Substitutions in an antibody Fv against a HicB-like antitoxin

The target is a HicB-like antitoxin of toxin-antitoxin system domain-containing protein: MRKIKITAELIPAEEGGYVVYCPELDITTEGETIAEAIEMLKDAAKGYIEVVGIENIPHFSEKIVKEELELVVNG

The starting Fv, numbered sequentially along each chain (H: marks heavy, L: light, and target residues have no prefix): VH: QVQLVQSGAEVKKPGASVKVSCKASGYLFEFHLIHWVRQAPGQGLEWMGYISPYSGRAKYNEKFKGKATMTSDTSASTAYMELSSLRSDDTAVYYCAREGRGGFTLGYWGQGTTVTVSS VL: DIVMTQSPSTLSASVGDRVTITCKASQSIDNRLAWYQQKPGKAPKLLISDASSLQSGVPSRFSGSGSGTEFTLTISSLQPDDFATYFCQQYRRAPLTFGQGTKLEIK

Every structure and every change in binding described here is a prediction, not a measurement.

1. Under L:Arg93→Ile, the predicted affinity moves upward. The arginine in CDR-L3 lies against Pro12 and Glu14 without forming a salt bridge. Isoleucine keeps both contacts and adds Ala13, while H:Ser55 settles against Glu30. This stretch of the target seems to reward compact nonpolar packing more than positive charge. The design becomes the reference.

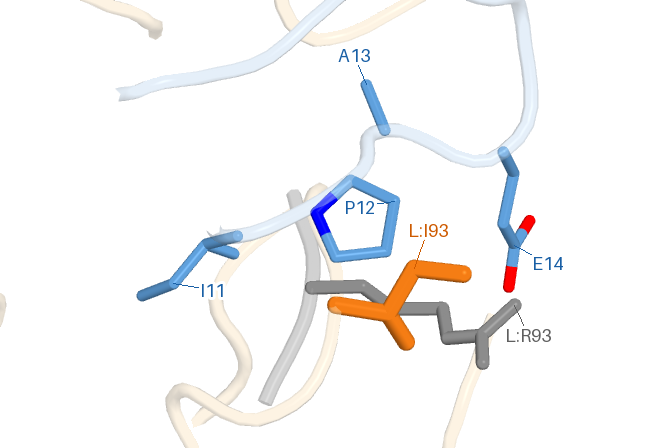
L:Arg93→Ile, with the old side chain in gray, the new one in orange, and target residues Ile11, Pro12, Ala13 and Glu14 in blue. The close-ups each come from a single predicted structure, whose polar contacts are dashed; only those that persist from model to model count as bonds in the text.

2. The H:Gly107→Leu variant is predicted to engage the target more strongly than the reference does. Neither residue at this CDR-H3 position makes a lasting contact with the target, so the contacts do not explain the gain. An effect on loop conformation is possible. The substitution is carried forward.

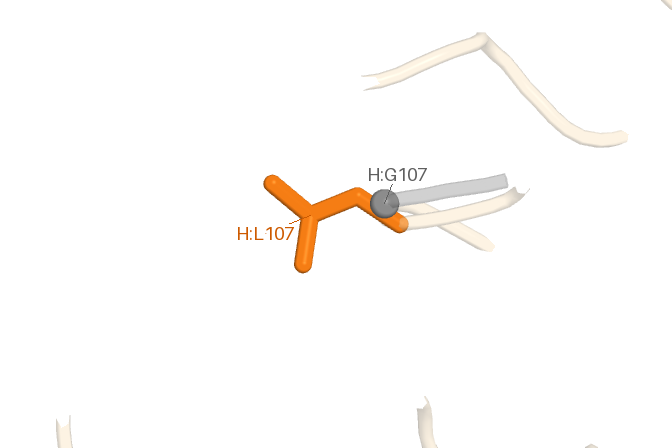
H:Gly107→Leu, with no target residue near enough to be drawn.

3. Here H:Phe31→Arg lowers predicted binding sharply. The CDR-H1 phenylalanine sits between strand residue Ile27 and helix residues Ala44, Gly47 and Tyr48, its backbone hydrogen-bonded to that of Thr28. Arginine keeps that bond and adds others to the backbone of Leu25 and Asp26, but leaves Ala44 and Gly47. H:Leu28 also loses Val51, and H:Tyr54 its bond to the Asp43 backbone. New hydrogen bonds apparently cannot replace the packing on the helix, and the reference stands.

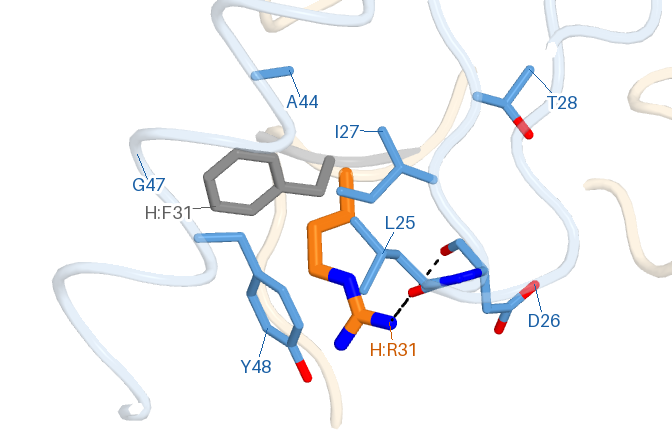
H:Phe31→Arg among target residues Leu25, Asp26, Ile27, Ala44, Gly47 and Tyr48.

4. The H:Phe31→Tyr variant is expected to bind about as well as the reference. Tyrosine retains Ile27, Ala44, Tyr48 and the backbone bond with Thr28, trading the Gly47 contact for a hydrogen bond to the Tyr48 backbone. The aromatic ring seems to be what matters, with the hydroxyl bringing no net benefit. Phenylalanine stays.

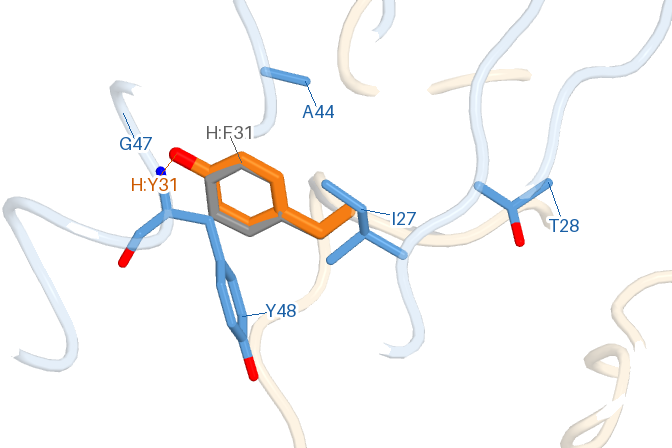
H:Phe31→Tyr beside target residues Ile27, Thr28, Ala44, Gly47 and Tyr48.

5. Under H:His32→Ser with L:Ile93→Trp, the computed affinity moves far downward. The CDR-H1 histidine rests on Asp26 and bonds to its backbone, whereas serine only grazes Asp26 and Thr28. Tryptophan has no stable hold on Pro12, Ala13 or Glu14, and neighbouring L:Ala94 loses its backbone bond with Pro12. New salt bridges from H:Lys59 to Glu32 and H:Arg98 to Asp26 do not compensate. Either substitution could be responsible, and neither is kept.

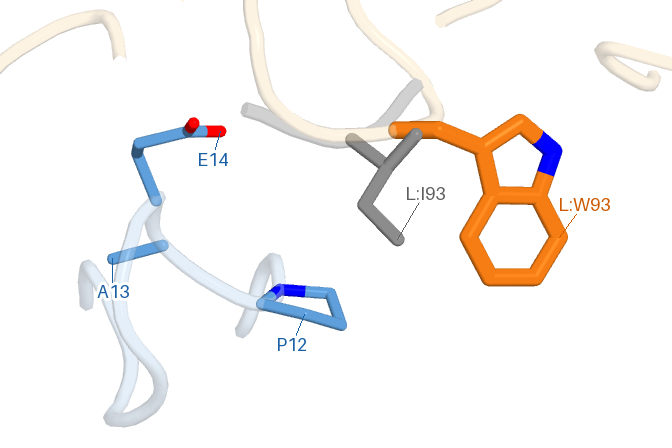
L:Ile93→Trp with target residues Pro12, Ala13 and Glu14.

6. The H:Phe31→Thr variant, as modelled, engages the target much less strongly than the reference does. Threonine still touches Ile27 and Tyr48 and bonds with the Thr28 backbone, but does not reach Ala44 or Gly47. As with arginine, H:Leu28 and H:Tyr54 lose some of their hold on the helix, which suggests that a ring here helps seat both residues. The design is set aside.

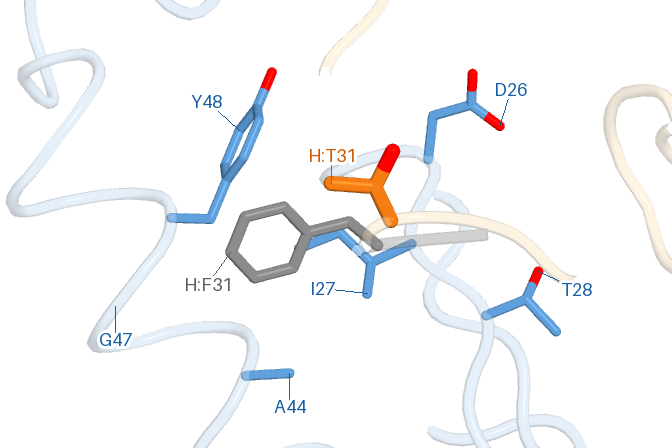
H:Phe31→Thr among target residues Ile27, Thr28, Ala44, Gly47 and Tyr48.

7. Here H:Gly102→Val greatly lowers predicted binding. This CDR-H3 glycine just brushes Ile11 and Tyr21. Valine makes no persistent contact, although the H:Arg101 backbone gains a hydrogen bond to Tyr21. Such small shifts hardly account for the loss; the loop may need glycine's small size or backbone freedom. Glycine is retained.

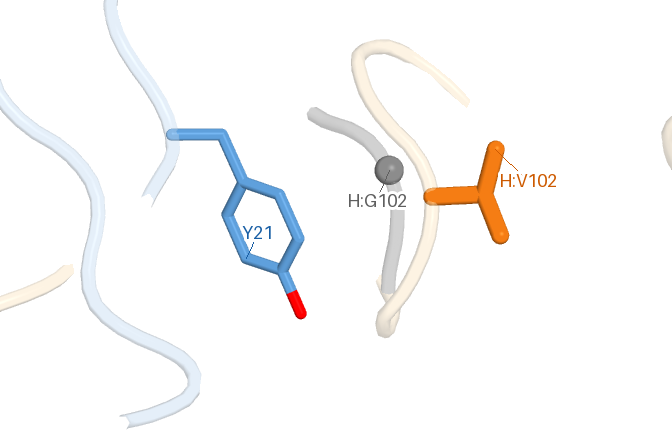
H:Gly102→Val near target residue Tyr21.

8. The H:Arg101→Pro variant should, by prediction, bind about as well as the reference. The CDR-H3 arginine forms a salt bridge with Asp26 and a hydrogen bond to the Pro23 backbone, while proline merely skims Tyr21 and Asp26. Perhaps those polar contacts barely repay the cost of shedding water, or a stiffer loop offsets their loss. The reference is unchanged.

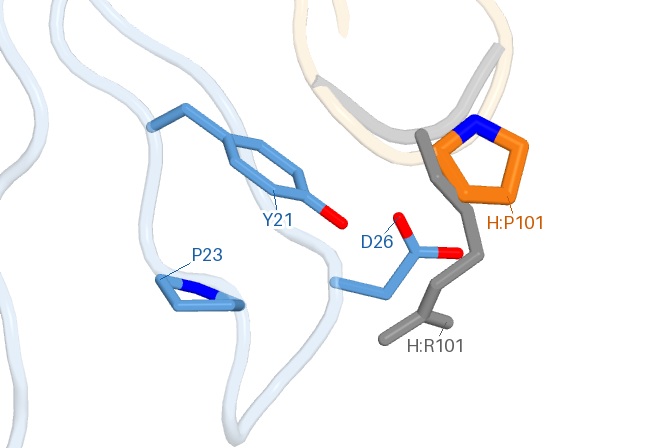
H:Arg101→Pro with target residues Tyr21, Pro23 and Asp26.

9. Under H:Lys59→Ser with L:Ile93→Tyr, the predicted affinity drops steeply. In the reference, the CDR-H2 lysine lies against Ala13 and bonds to the Gly16 backbone, and the isoleucine covers Pro12 through Glu14. The variant cannot be placed reliably on the target, so its contacts are unknown. Both substitutions alter residues holding the same target segment, but their effects cannot be separated. Both are dropped.

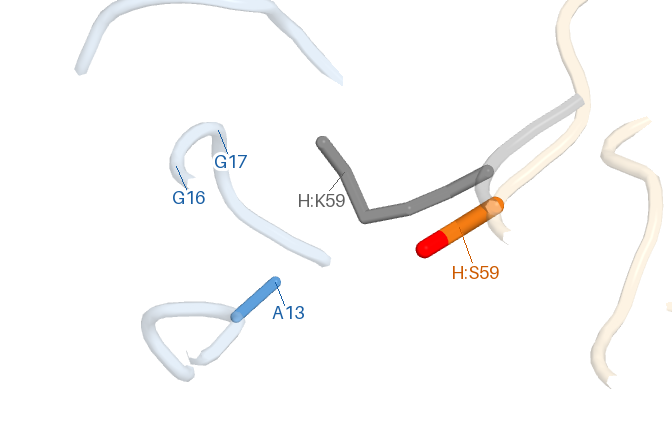
H:Lys59→Ser with target residues Ala13, Gly16 and Gly17.

10. The L:Ala94→Val variant is computed to engage the target about as strongly as the reference does. Both residues at this CDR-L3 position touch Ala13 and form backbone-to-backbone hydrogen bonds with Pro12 and Glu14. Valine's extra methyl groups fit but find no new partner, which probably explains the tie. The reference keeps alanine.

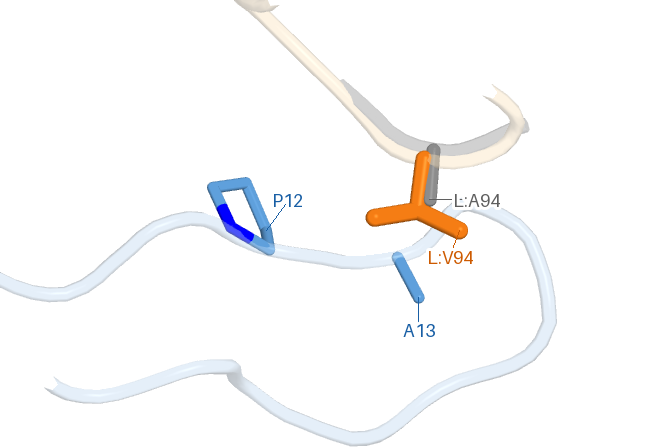
L:Ala94→Val beside target residues Pro12 and Ala13.

11. Here H:His32→Gln with H:Tyr54→Lys lowers modelled binding substantially. Glutamine preserves the bond to the Asp26 backbone and adds one to Thr28, but no longer lies against Asp26. The CDR-H2 tyrosine covers Met40, Asp43 and Ala44 and hydrogen-bonds to the latter two; lysine offers only an Asp43 salt bridge and contact with Ala44. Losing a broad ring on the helix is a plausible cause, though the glutamine may contribute. Neither is carried forward.

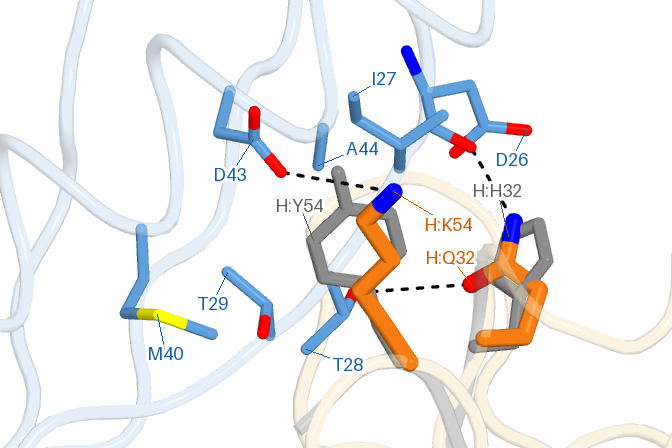
H:Tyr54→Lys and H:His32→Gln with target residues Asp26, Thr28, Met40, Asp43 and Ala44.

12. The variant with H:Leu33→Asn and H:Arg57→His is expected to bind far less tightly than the reference. In CDR-H1, asparagine keeps Thr28 but gives up leucine's nonpolar contact with Val19. In CDR-H2, arginine forms salt bridges with Glu30, Glu32 and Glu36, whereas the shorter, mostly neutral histidine reaches only Glu30. H:Tyr50 gains contact with Glu30, yet the lost packing and lost charge pairing may both matter more. The reference stands.

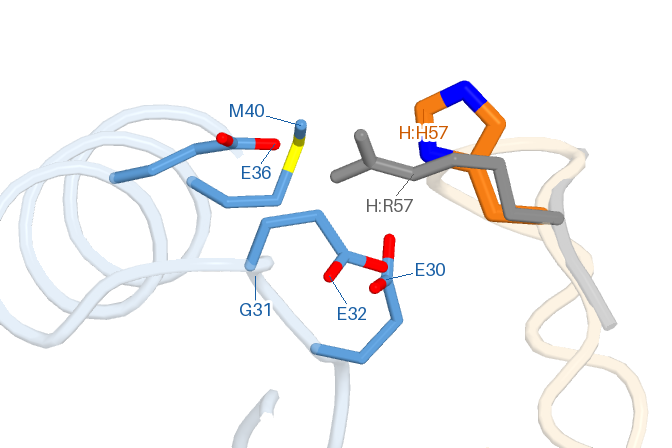
H:Arg57→His among target residues Glu30, Glu32, Glu36 and Met40.

13. Under L:Ile93→Phe, the computed affinity falls a long way. Of isoleucine's three partners, phenylalanine retains only Pro12. The backbone bonds from L:Ala94 to Pro12 and L:Asp1 to Glu14 disappear, as does the contact of H:Lys59 with Ala13. The same losses accompany tryptophan in design 5, so a bulky ring here seems sufficient to unseat this segment. Isoleucine stays.

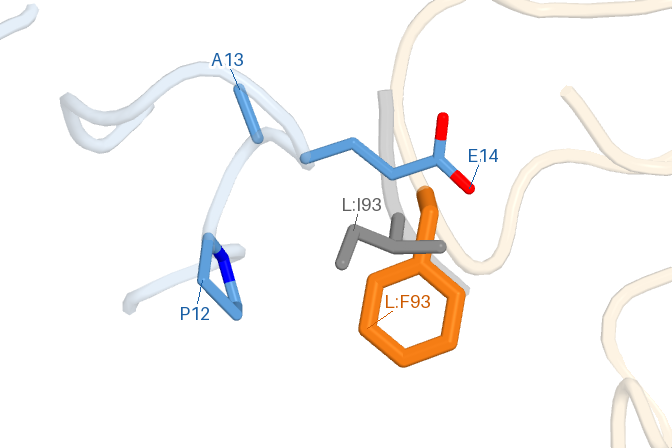
L:Ile93→Phe with target residues Pro12, Ala13 and Glu14.

14. The variant with H:Phe104→Leu and L:Ala94→Ile is predicted to engage the target more strongly than the reference does. In CDR-H3, leucine touches Ile11 and Val19 just as phenylalanine does. L:Ile94 keeps Ala13 and both backbone bonds, and also reaches Ile11 and Val19, which valine does not. Fuller coverage of this hydrophobic strand surface probably helps, although neither substitution is tested alone. Both enter the reference.

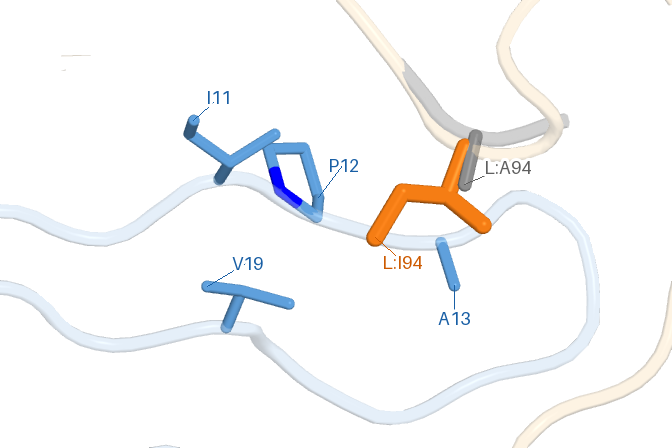
L:Ala94→Ile with target residues Ile11, Pro12, Ala13 and Val19.

15. Here L:Tyr91→Val keeps predicted binding roughly steady. Either side chain at this CDR-L3 position makes only glancing contact with Ile11, so the ring appears to contribute little to the interface. Tyrosine is retained.

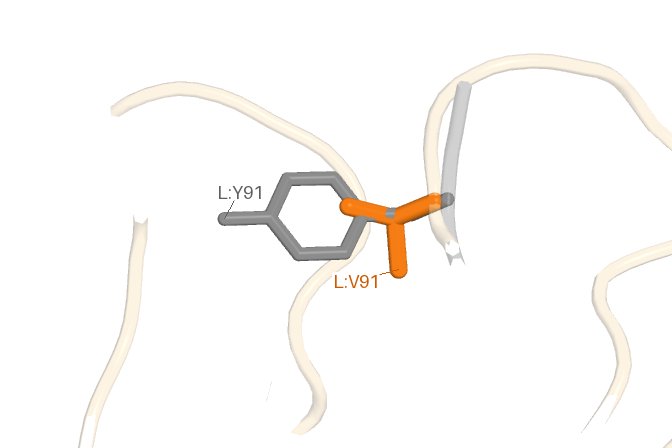
L:Tyr91→Val, with no target residue near enough to be drawn.

The best design overall is design 14, which carries L:Arg93→Ile, L:Ala94→Ile, H:Phe104→Leu and H:Gly107→Leu. It is predicted to bind far better than the starting Fv, with a confidently modelled interface.

Its sequence is: VH: QVQLVQSGAEVKKPGASVKVSCKASGYLFEFHLIHWVRQAPGQGLEWMGYISPYSGRAKYNEKFKGKATMTSDTSASTAYMELSSLRSDDTAVYYCAREGRGGLTLLYWGQGTTVTVSS VL: DIVMTQSPSTLSASVGDRVTITCKASQSIDNRLAWYQQKPGKAPKLLISDASSLQSGVPSRFSGSGSGTEFTLTISSLQPDDFATYFCQQYRIIPLTFGQGTKLEIK

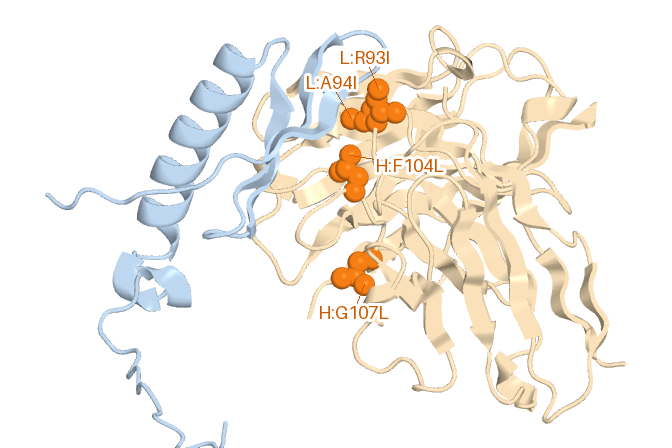
The final complex, with the target in pale blue, the binder in pale orange and the side chains that differ from the start as orange spheres.

On the target's helix, the predictions favor aromatic rings: phenylalanine or tyrosine at H:31 and probably tyrosine at H:54. Along Ile11 to Glu14 and at Val19, they favor branched aliphatic side chains, namely L:Ile93 and the pair L:Ile94 and H:Leu104, with the backbone bonds of L:94 intact. They also favor glycine at H:102 and leucine at H:107, for reasons the contacts leave open.

H:Arg57 at the glutamate cluster, H:Leu33 on Val19, H:His32 on Asp26 and H:Lys59 by Ala13 look worth keeping, though each is changed only alongside another residue. H:101 and L:91 tolerate the one replacement tried at each. The predictions argue against aromatic bulk at L:93, valine at H:102, and giving up a well-packed ring on the helix for a small or charged side chain, even one that makes new polar contacts.